Designing a minibinder against interleukin-1 alpha

The target is interleukin-1 alpha from Macaca fascicularis.

Target sequence: SAPFSFLSNMTYHFIRIIKHEFILNDTLNQTIIRANDQYLTAAAIHNLDEAVKFDMGAYTSSKDDTKVPVILRISKTQLYVSAQDEDQPVLLKEMPEIPKTITGSETNFLFFWETHGTKNYFISVAHPNLFIATKHDNWVCLAKGLPSITDFQILENQA

Starting binder sequence: MSDEEFDRLISNLSALGDSFIFFLIVLAMNFADDPRFTRYLNRVKDELSPKERRFIFRLLDAYRERRRAAQ

Predicted complex (target, then binder):
Amino acid sequence: SAPFSFLSNMTYHFIRIIKHEFILNDTLNQTIIRANDQYLTAAAIHNLDEAVKFDMGAYTSSKDDTKVPVILRISKTQLYVSAQDEDQPVLLKEMPEIPKTITGSETNFLFFWETHGTKNYFISVAHPNLFIATKHDNWVCLAKGLPSITDFQILENQA
Amino acid sequence: MSDEEFDRLISNLSALGDSFIFFLIVLAMNFADDPRFTRYLNRVKDELSPKERRFIFRLLDAYRERRRAAQ
Repeated sequence: SAPFSFLSNMTYHFIRIIKHEFILNDTLNQTIIRANDQYLTAAAIHNLDEAVKFDMGAYTSSKDDTKVPVILRISKTQLYVSAQDEDQPVLLKEMPEIPKTITGSETNFLFFWETHGTKNYFISVAHPNLFIATKHDNWVCLAKGLPSITDFQILENQA
Repeated sequence: MSDEEFDRLISNLSALGDSFIFFLIVLAMNFADDPRFTRYLNRVKDELSPKERRFIFRLLDAYRERRRAAQ
């Protein structure tokens, strides 16, 4: 029988953290916040202290240097944003440190970061047709696009 | 974007410290075809590690190709 996908496994190597303590807002001016220990949601907030602050770590692959794979960590923690299947929210997963090398199922932690003007997109490396996305009163998930919002502004946590 | 606006953007990059490579990536994605950015990048490339330099210039080439293909 046909095997499942015998995926050509790319190996991704950590370069460095390239941005610290940033906030993500969607185009409805909702900010990504913690829903609980495992999930994120988007909401209008009154106090910037409620916002999740992220660190962005960049990776490279020897076979494809044309994209920017990134890992998203909640600042000052060891919680990392992980893709799940379509229709499931992204999951916050603990790792002892940023992985120096990512392959196989660990690619759920990687997103291709694309920016166009002030808009930023995060495409799942493991599910390349799916974006980190928000919608009103729902947990942050992966989606193909509308009706979910897939473009974000990256904001500094500044006074 | 005027030359003055571009020069102000660039002059602010040197003050960013650890965010320097982040903004170079952003500029590569947005200004791949702008010769002012290419000149700037060539002026500052020695501030990057060899690995970072290869990454940024490869990314620049990729975005130039994408923009040409879109025309």

All structures and outcomes here are computed predictions, untested by experiment.

1. What does Ile10Ala+Lys51Glu do? Binder Ile10, in helix 1, has no lasting target contact, while Lys51, in helix 4, hydrogen-bonds to the backbone of target Phe14. Result: The calculation disfavors the variant, so the starting design remains the parent sequence. Ala10 makes no steady contact either, and Glu51 only grazes target Phe14 and Ile15. Binder Phe22 also loses target Ile154, and these lost contacts may contribute.

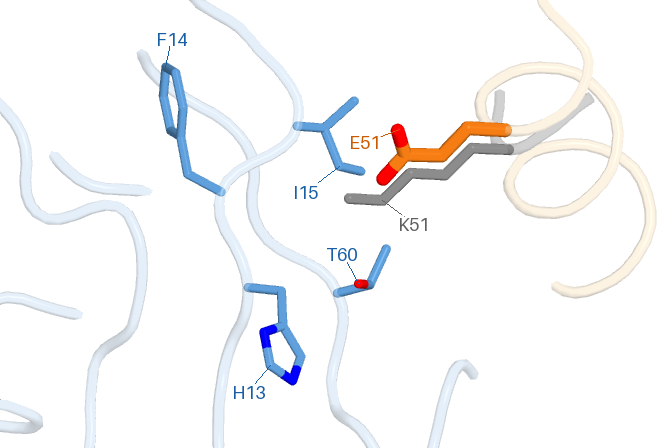
Lys51Glu, with the old side chain gray, the new one orange, and target His13, Phe14, Ile15 and Thr60 blue. Only one of the repeated predictions is pictured each time, with dashes for its possible hydrogen bonds; the discussion ignores those that don't recur across predictions.

2. How does Ile21Leu+Phe22Met fare in helix 2? Binder Ile21 rests against target Arg16 and Ile18, and Phe22 against target Ile18, Lys19, Met56, Trp113 and Ile154. Result: The predicted effect is negative, and the parent sequence stays. Leu21 keeps the same partners, but Met22 loses target Met56 and Ile154. An aromatic ring probably fills this largely hydrophobic patch better than a slender, flexible chain.

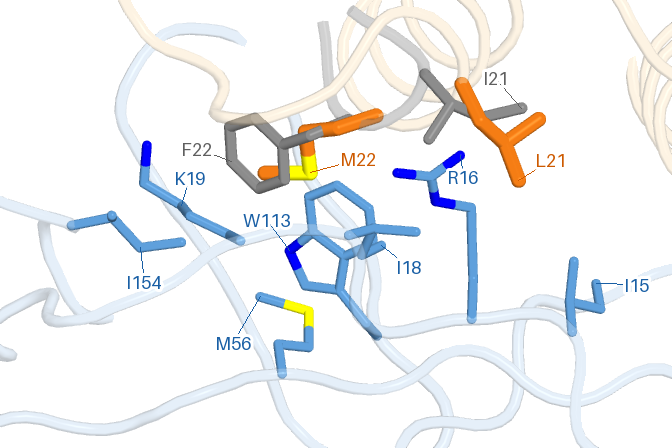
Ile21Leu+Phe22Met among target Ile15, Arg16, Ile18, Lys19, Met56, Trp113 and Ile154.

3. What about Ile21Leu+Met29Gln? Binder Ile21 touches target Arg16 and Ile18, while Met29, further along helix 2, lies against target Val68, Trp113, Glu114 and Thr115. Result: The variant is favored by the calculation and becomes the parent sequence. Leu21 touches only target Ile18. Gln29 stays against target Glu114 and Thr115 and hydrogen-bonds to the backbone of Trp113 and Thr115. Its amide may suit this strand's available backbone groups, though neither substitution is tested alone.

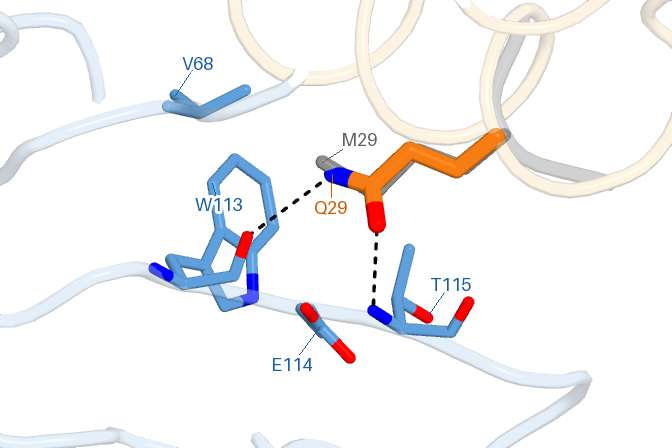
Met29Gln beside target Val68, Trp113, Glu114 and Thr115.

4. What follows from Asp18Glu+Lys51Glu? The backbone of binder loop residue Asp18 hydrogen-bonds to target Arg16, and Lys51 bonds to the target's Phe14 backbone and touches Ile15. Result: By the model, the variant is less likely to bind, and it is dropped. Glu18 keeps its backbone bond and adds a hydrogen bond to target His20, while Glu51 only brushes the target. The loss at binder position 51 may outweigh that gain.

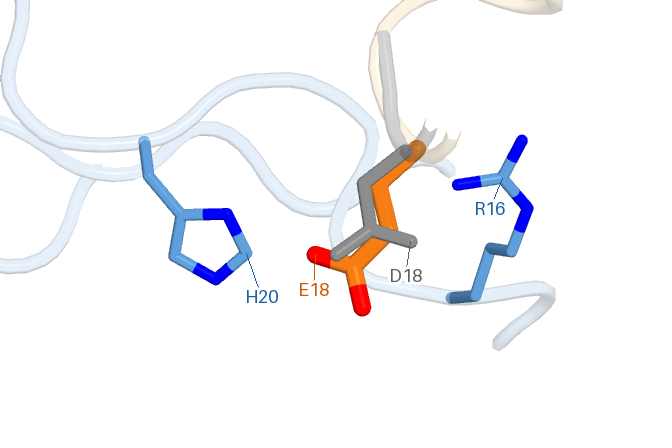
Asp18Glu with target Arg16 and His20.

5. How does helix 4 respond to Lys51Glu+Arg58Lys? Binder Lys51 contacts target Phe14 and Ile15, and Arg58 lies against target Asp65 in a salt bridge. Result: The prediction is essentially unchanged, and the parent sequence stays. Lys58 preserves the salt bridge, while Glu51 gives up the backbone bond, suggesting that this bond is dispensable.

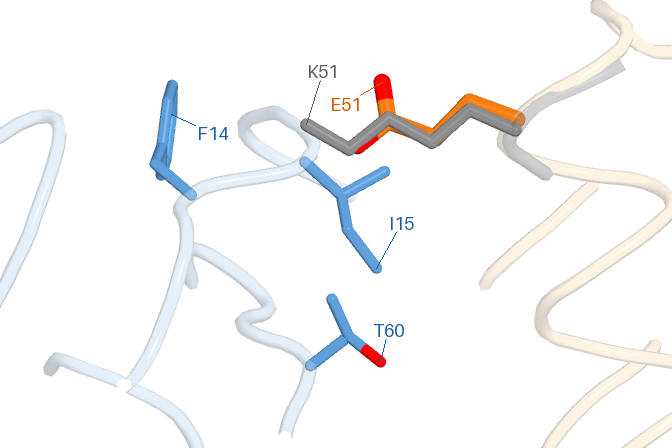
Lys51Glu near target Phe14, Ile15 and Thr60.

6. What happens with Leu21Gln+Asn30Ser? In helix 2, binder Leu21 touches target Ile18, and Asn30 hydrogen-bonds to the backbone of target Gly117. Result: The calculation strongly disfavors the variant, which is discarded. The model cannot place the binder reliably, so its new contacts are unknown. Making a hydrophobic contact polar and shortening a hydrogen-bonding side chain could each contribute.

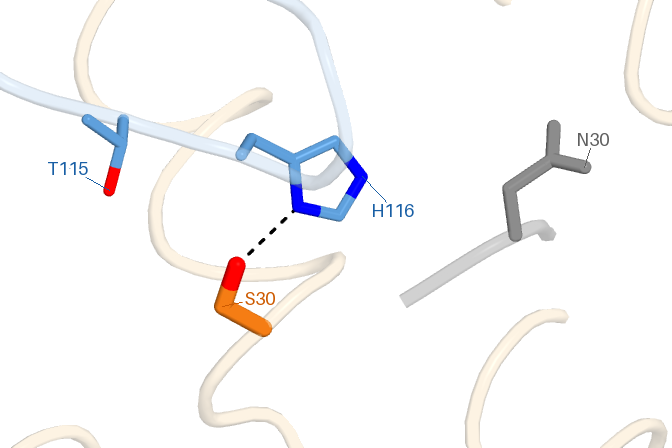
Asn30Ser with target Thr115 and His116, the old binder overlaid on the new pose.

7. What is the effect of Gln29Met+Lys51Glu? Binder Gln29 bonds to the backbone of target Trp113 and Thr115, and Lys51 to that of target Phe14. Result: The predicted effect is about neutral, so the parent sequence is kept. Those bonds disappear, but Met29 rests against target Val68, Glu114 and Thr115, and binder Tyr63 regains a hydrogen bond to target Glu114. These contacts may compensate, which cautions against crediting Gln29 alone for variant 3.

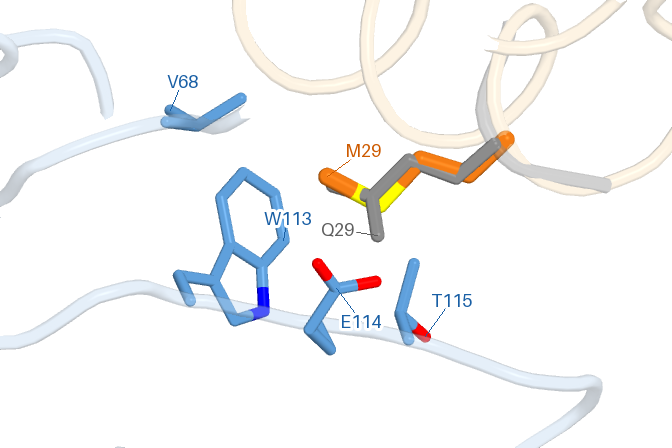
Gln29Met beside target Val68, Trp113, Glu114 and Thr115.

8. How does Ile25Arg+Phe55Thr compare? Binder Ile25, in helix 2, sits against target Val68 and Trp113, and Phe55, in helix 4, against target Ile15, Thr60 and Val68. Result: This variant is far less likely to bind, by the model, and is set aside. No dependable pose emerges. Adding charge at one hydrophobic contact and removing a ring from another plausibly disrupts the packing of both helices on the target.

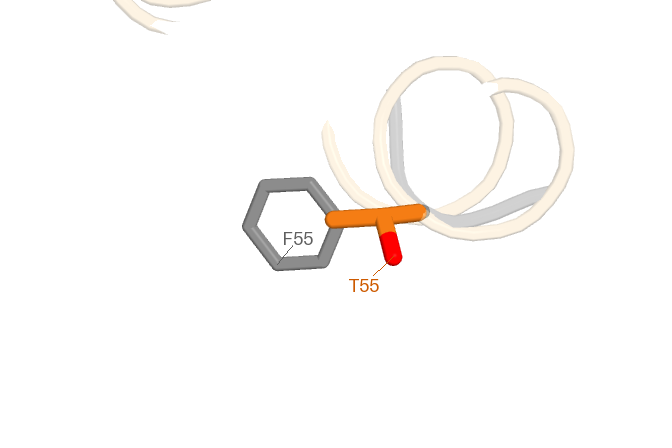
Phe55Thr, with the old binder overlaid on the new pose.

9. What comes of Ile25His+Gln29Arg? Binder Ile25 touches target Val68 and Trp113, and Gln29 bonds to the target backbone at Trp113 and Thr115. Result: The predicted effect is strongly negative, and the parent sequence stands. The binder's placement is again uncertain. As in variant 8, a polar residue replaces Ile25, hinting that this position needs a hydrophobic side chain, although Arg29 may also be responsible.

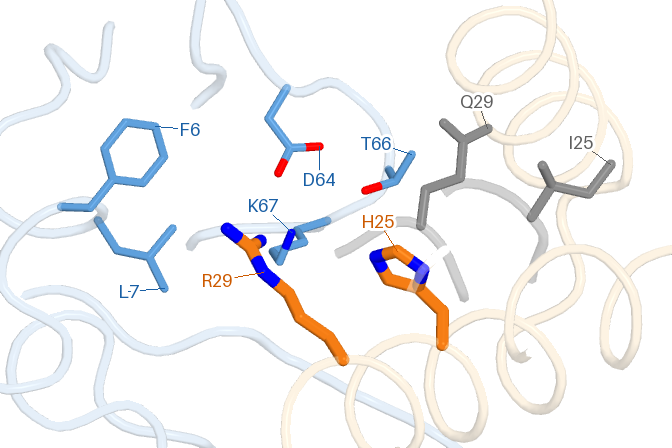
Ile25His+Gln29Arg with target Phe6, Leu7, Asp64, Thr66 and Lys67, the old binder overlaid on the new pose.

10. What does Leu21Ile+Lys51Leu change? Binder Leu21 touches target Ile18, and Lys51 contacts target Phe14 and Ile15. Result: Heavily disfavored by the calculation, the variant is dropped. The pose shifts, neither new residue holds a steady contact, and binder helix 1 now meets target Ile15 and Thr60. Since the starting design accommodates Ile21, Leu51 or the combination seems the likelier cause.

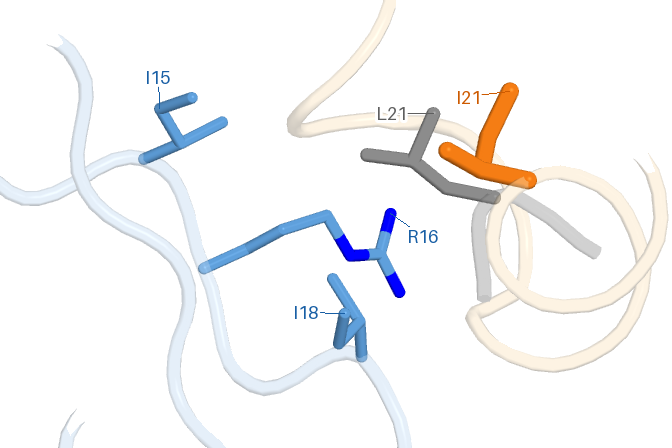
Leu21Ile with target Ile15, Arg16 and Ile18.

11. How does the model judge Phe22Tyr+Arg58His? Binder Phe22 nestles among target Ile18, Lys19, Met56, Trp113 and Ile154, and Arg58 pairs with target Asp65. Result: Binding is predicted to be less likely, and neither substitution is kept. Tyr22 loses target Ile154, and His58 makes only glancing contact with target Asp65. The added hydroxyl may fit the patch poorly, and a shorter, mostly neutral histidine is probably a poor partner for aspartate.

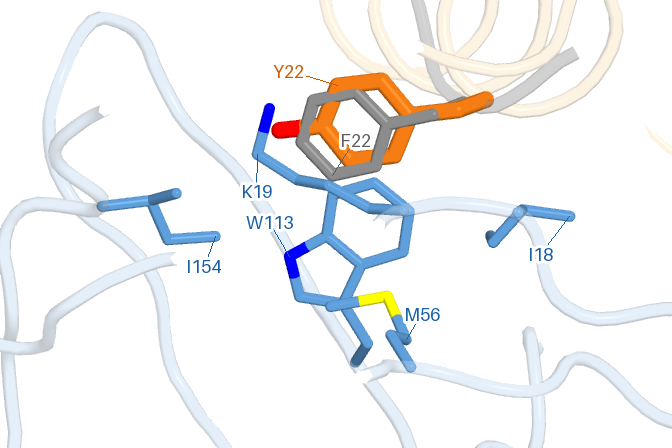
Phe22Tyr among target Ile18, Lys19, Met56, Trp113 and Ile154.

12. What happens with Glu52Asp+Tyr63Arg in helix 4? Binder Glu52 forms a salt bridge with target Arg16, while Tyr63 only skims target Thr66 and Val68. Result: The calculation strongly favors the variant, which becomes the parent sequence. Asp52 keeps the bridge. Arg63 hydrogen-bonds to the backbone of target Thr66 and forms a salt bridge with target Glu114. Its reach and positive charge plausibly explain the gain, though Asp52 may share the credit.

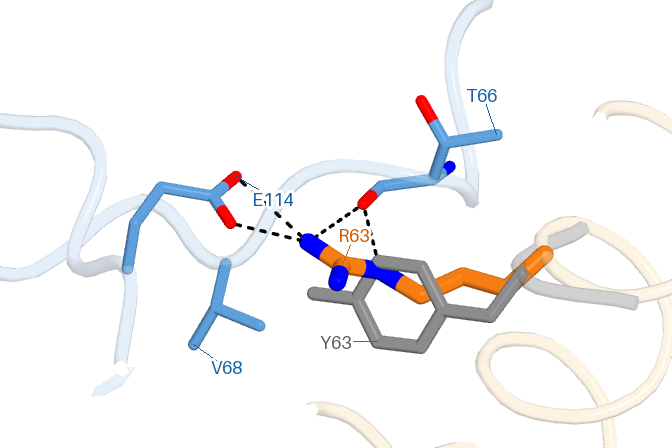
Tyr63Arg beside target Thr66, Val68 and Glu114.

13. What about Ser19Asp+Lys51Glu? Binder Ser19, in helix 2, grazes target Ile18 and Lys19, and Lys51 now touches only target Ile15. Result: The model finds little difference, and the parent sequence stays. Asp19 forms a salt bridge with target Arg16 and touches Ile18, while Glu51 has no lasting contact. Binder Asp18 loses its backbone bond to target Arg16, and Phe22 loses target Ile154, perhaps cancelling the gain.

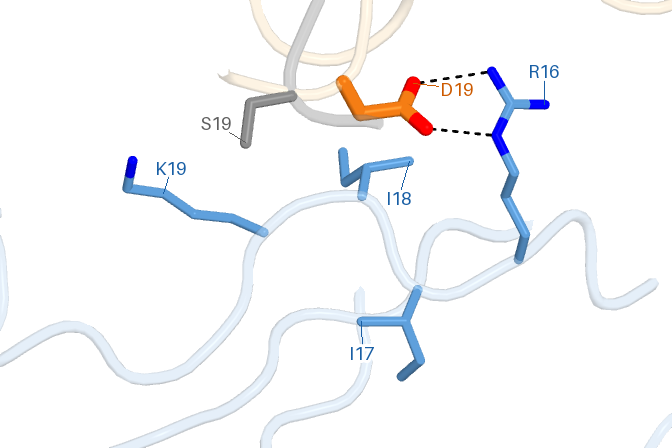
Ser19Asp with target Arg16, Ile17, Ile18 and Lys19.

14. How does Asp7Glu+Leu16Lys+Ser19Asp+Lys51Glu fare? Binder Asp7, in helix 1, and Leu16, in a loop, lack steady target contacts. Ser19 brushes target Ile18 and Lys19, and Lys51 touches target Ile15. Result: The predicted effect is slightly positive, and the substitutions are carried forward. Of the new residues, only Asp19 engages the target, forming a salt bridge with its Lys19 while lying near the like-charged Glu156. Unlike in variant 13, binder Asp18 and Phe22 keep their contacts, which may help, but the contacts reveal no role for Glu7 or Lys16.

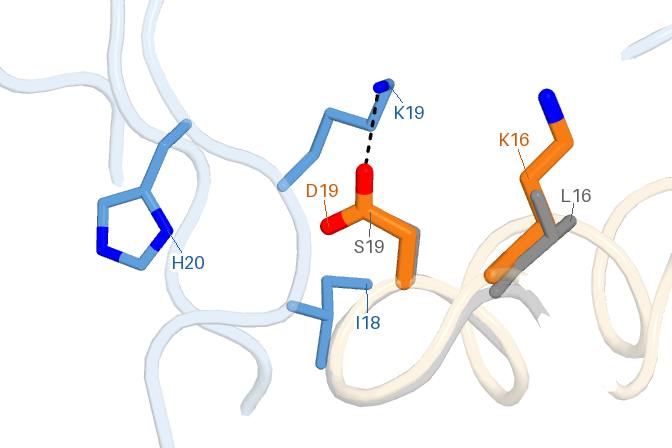
Leu16Lys+Ser19Asp with target Ile18, Lys19 and His20.

Variant 14 is the best design overall. The calculation favors it by a wide margin over the start and predicts its interface with confidence.

Final binder sequence: MSDEEFERLISNLSAKGDDFLFFLIVLAQNFADDPRFTRYLNRVKDELSPEDRRFIFRLLDARRERRRAAQ

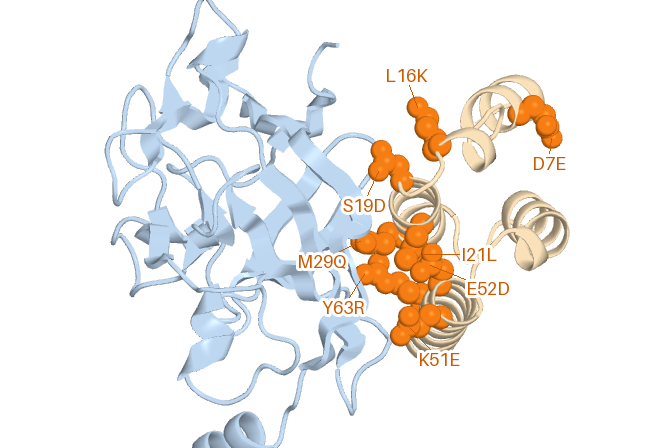
The final complex, with the target pale blue, the binder pale orange and side chains that differ from the start as orange spheres.

Against this target, the predictions favor a hydrophobic center: binder Phe22 in the patch around target Met56, Trp113 and Ile154, Ile25 against target Val68 and Trp113, and Phe55 against target Ile15 and Thr60. Beside it, the binder amides Gln29 and Asn30 bond to the target backbone, though methionine appears tolerable at 29.

Around that center, the favored designs offer complementary charges: an acid at binder position 52 for target Arg16, arginine or lysine at 58 for target Asp65, and arginine at 63 for target Glu114. Support for an acid at binder position 19 is weaker, and position 51 need not touch the target.

The predictions argue against methionine or tyrosine at binder position 22 and polar replacements at 21, 25 or 55, as well as Arg29, Ser30, Leu51 and His58. Each of these is tested alongside another substitution, so its individual cost remains an inference.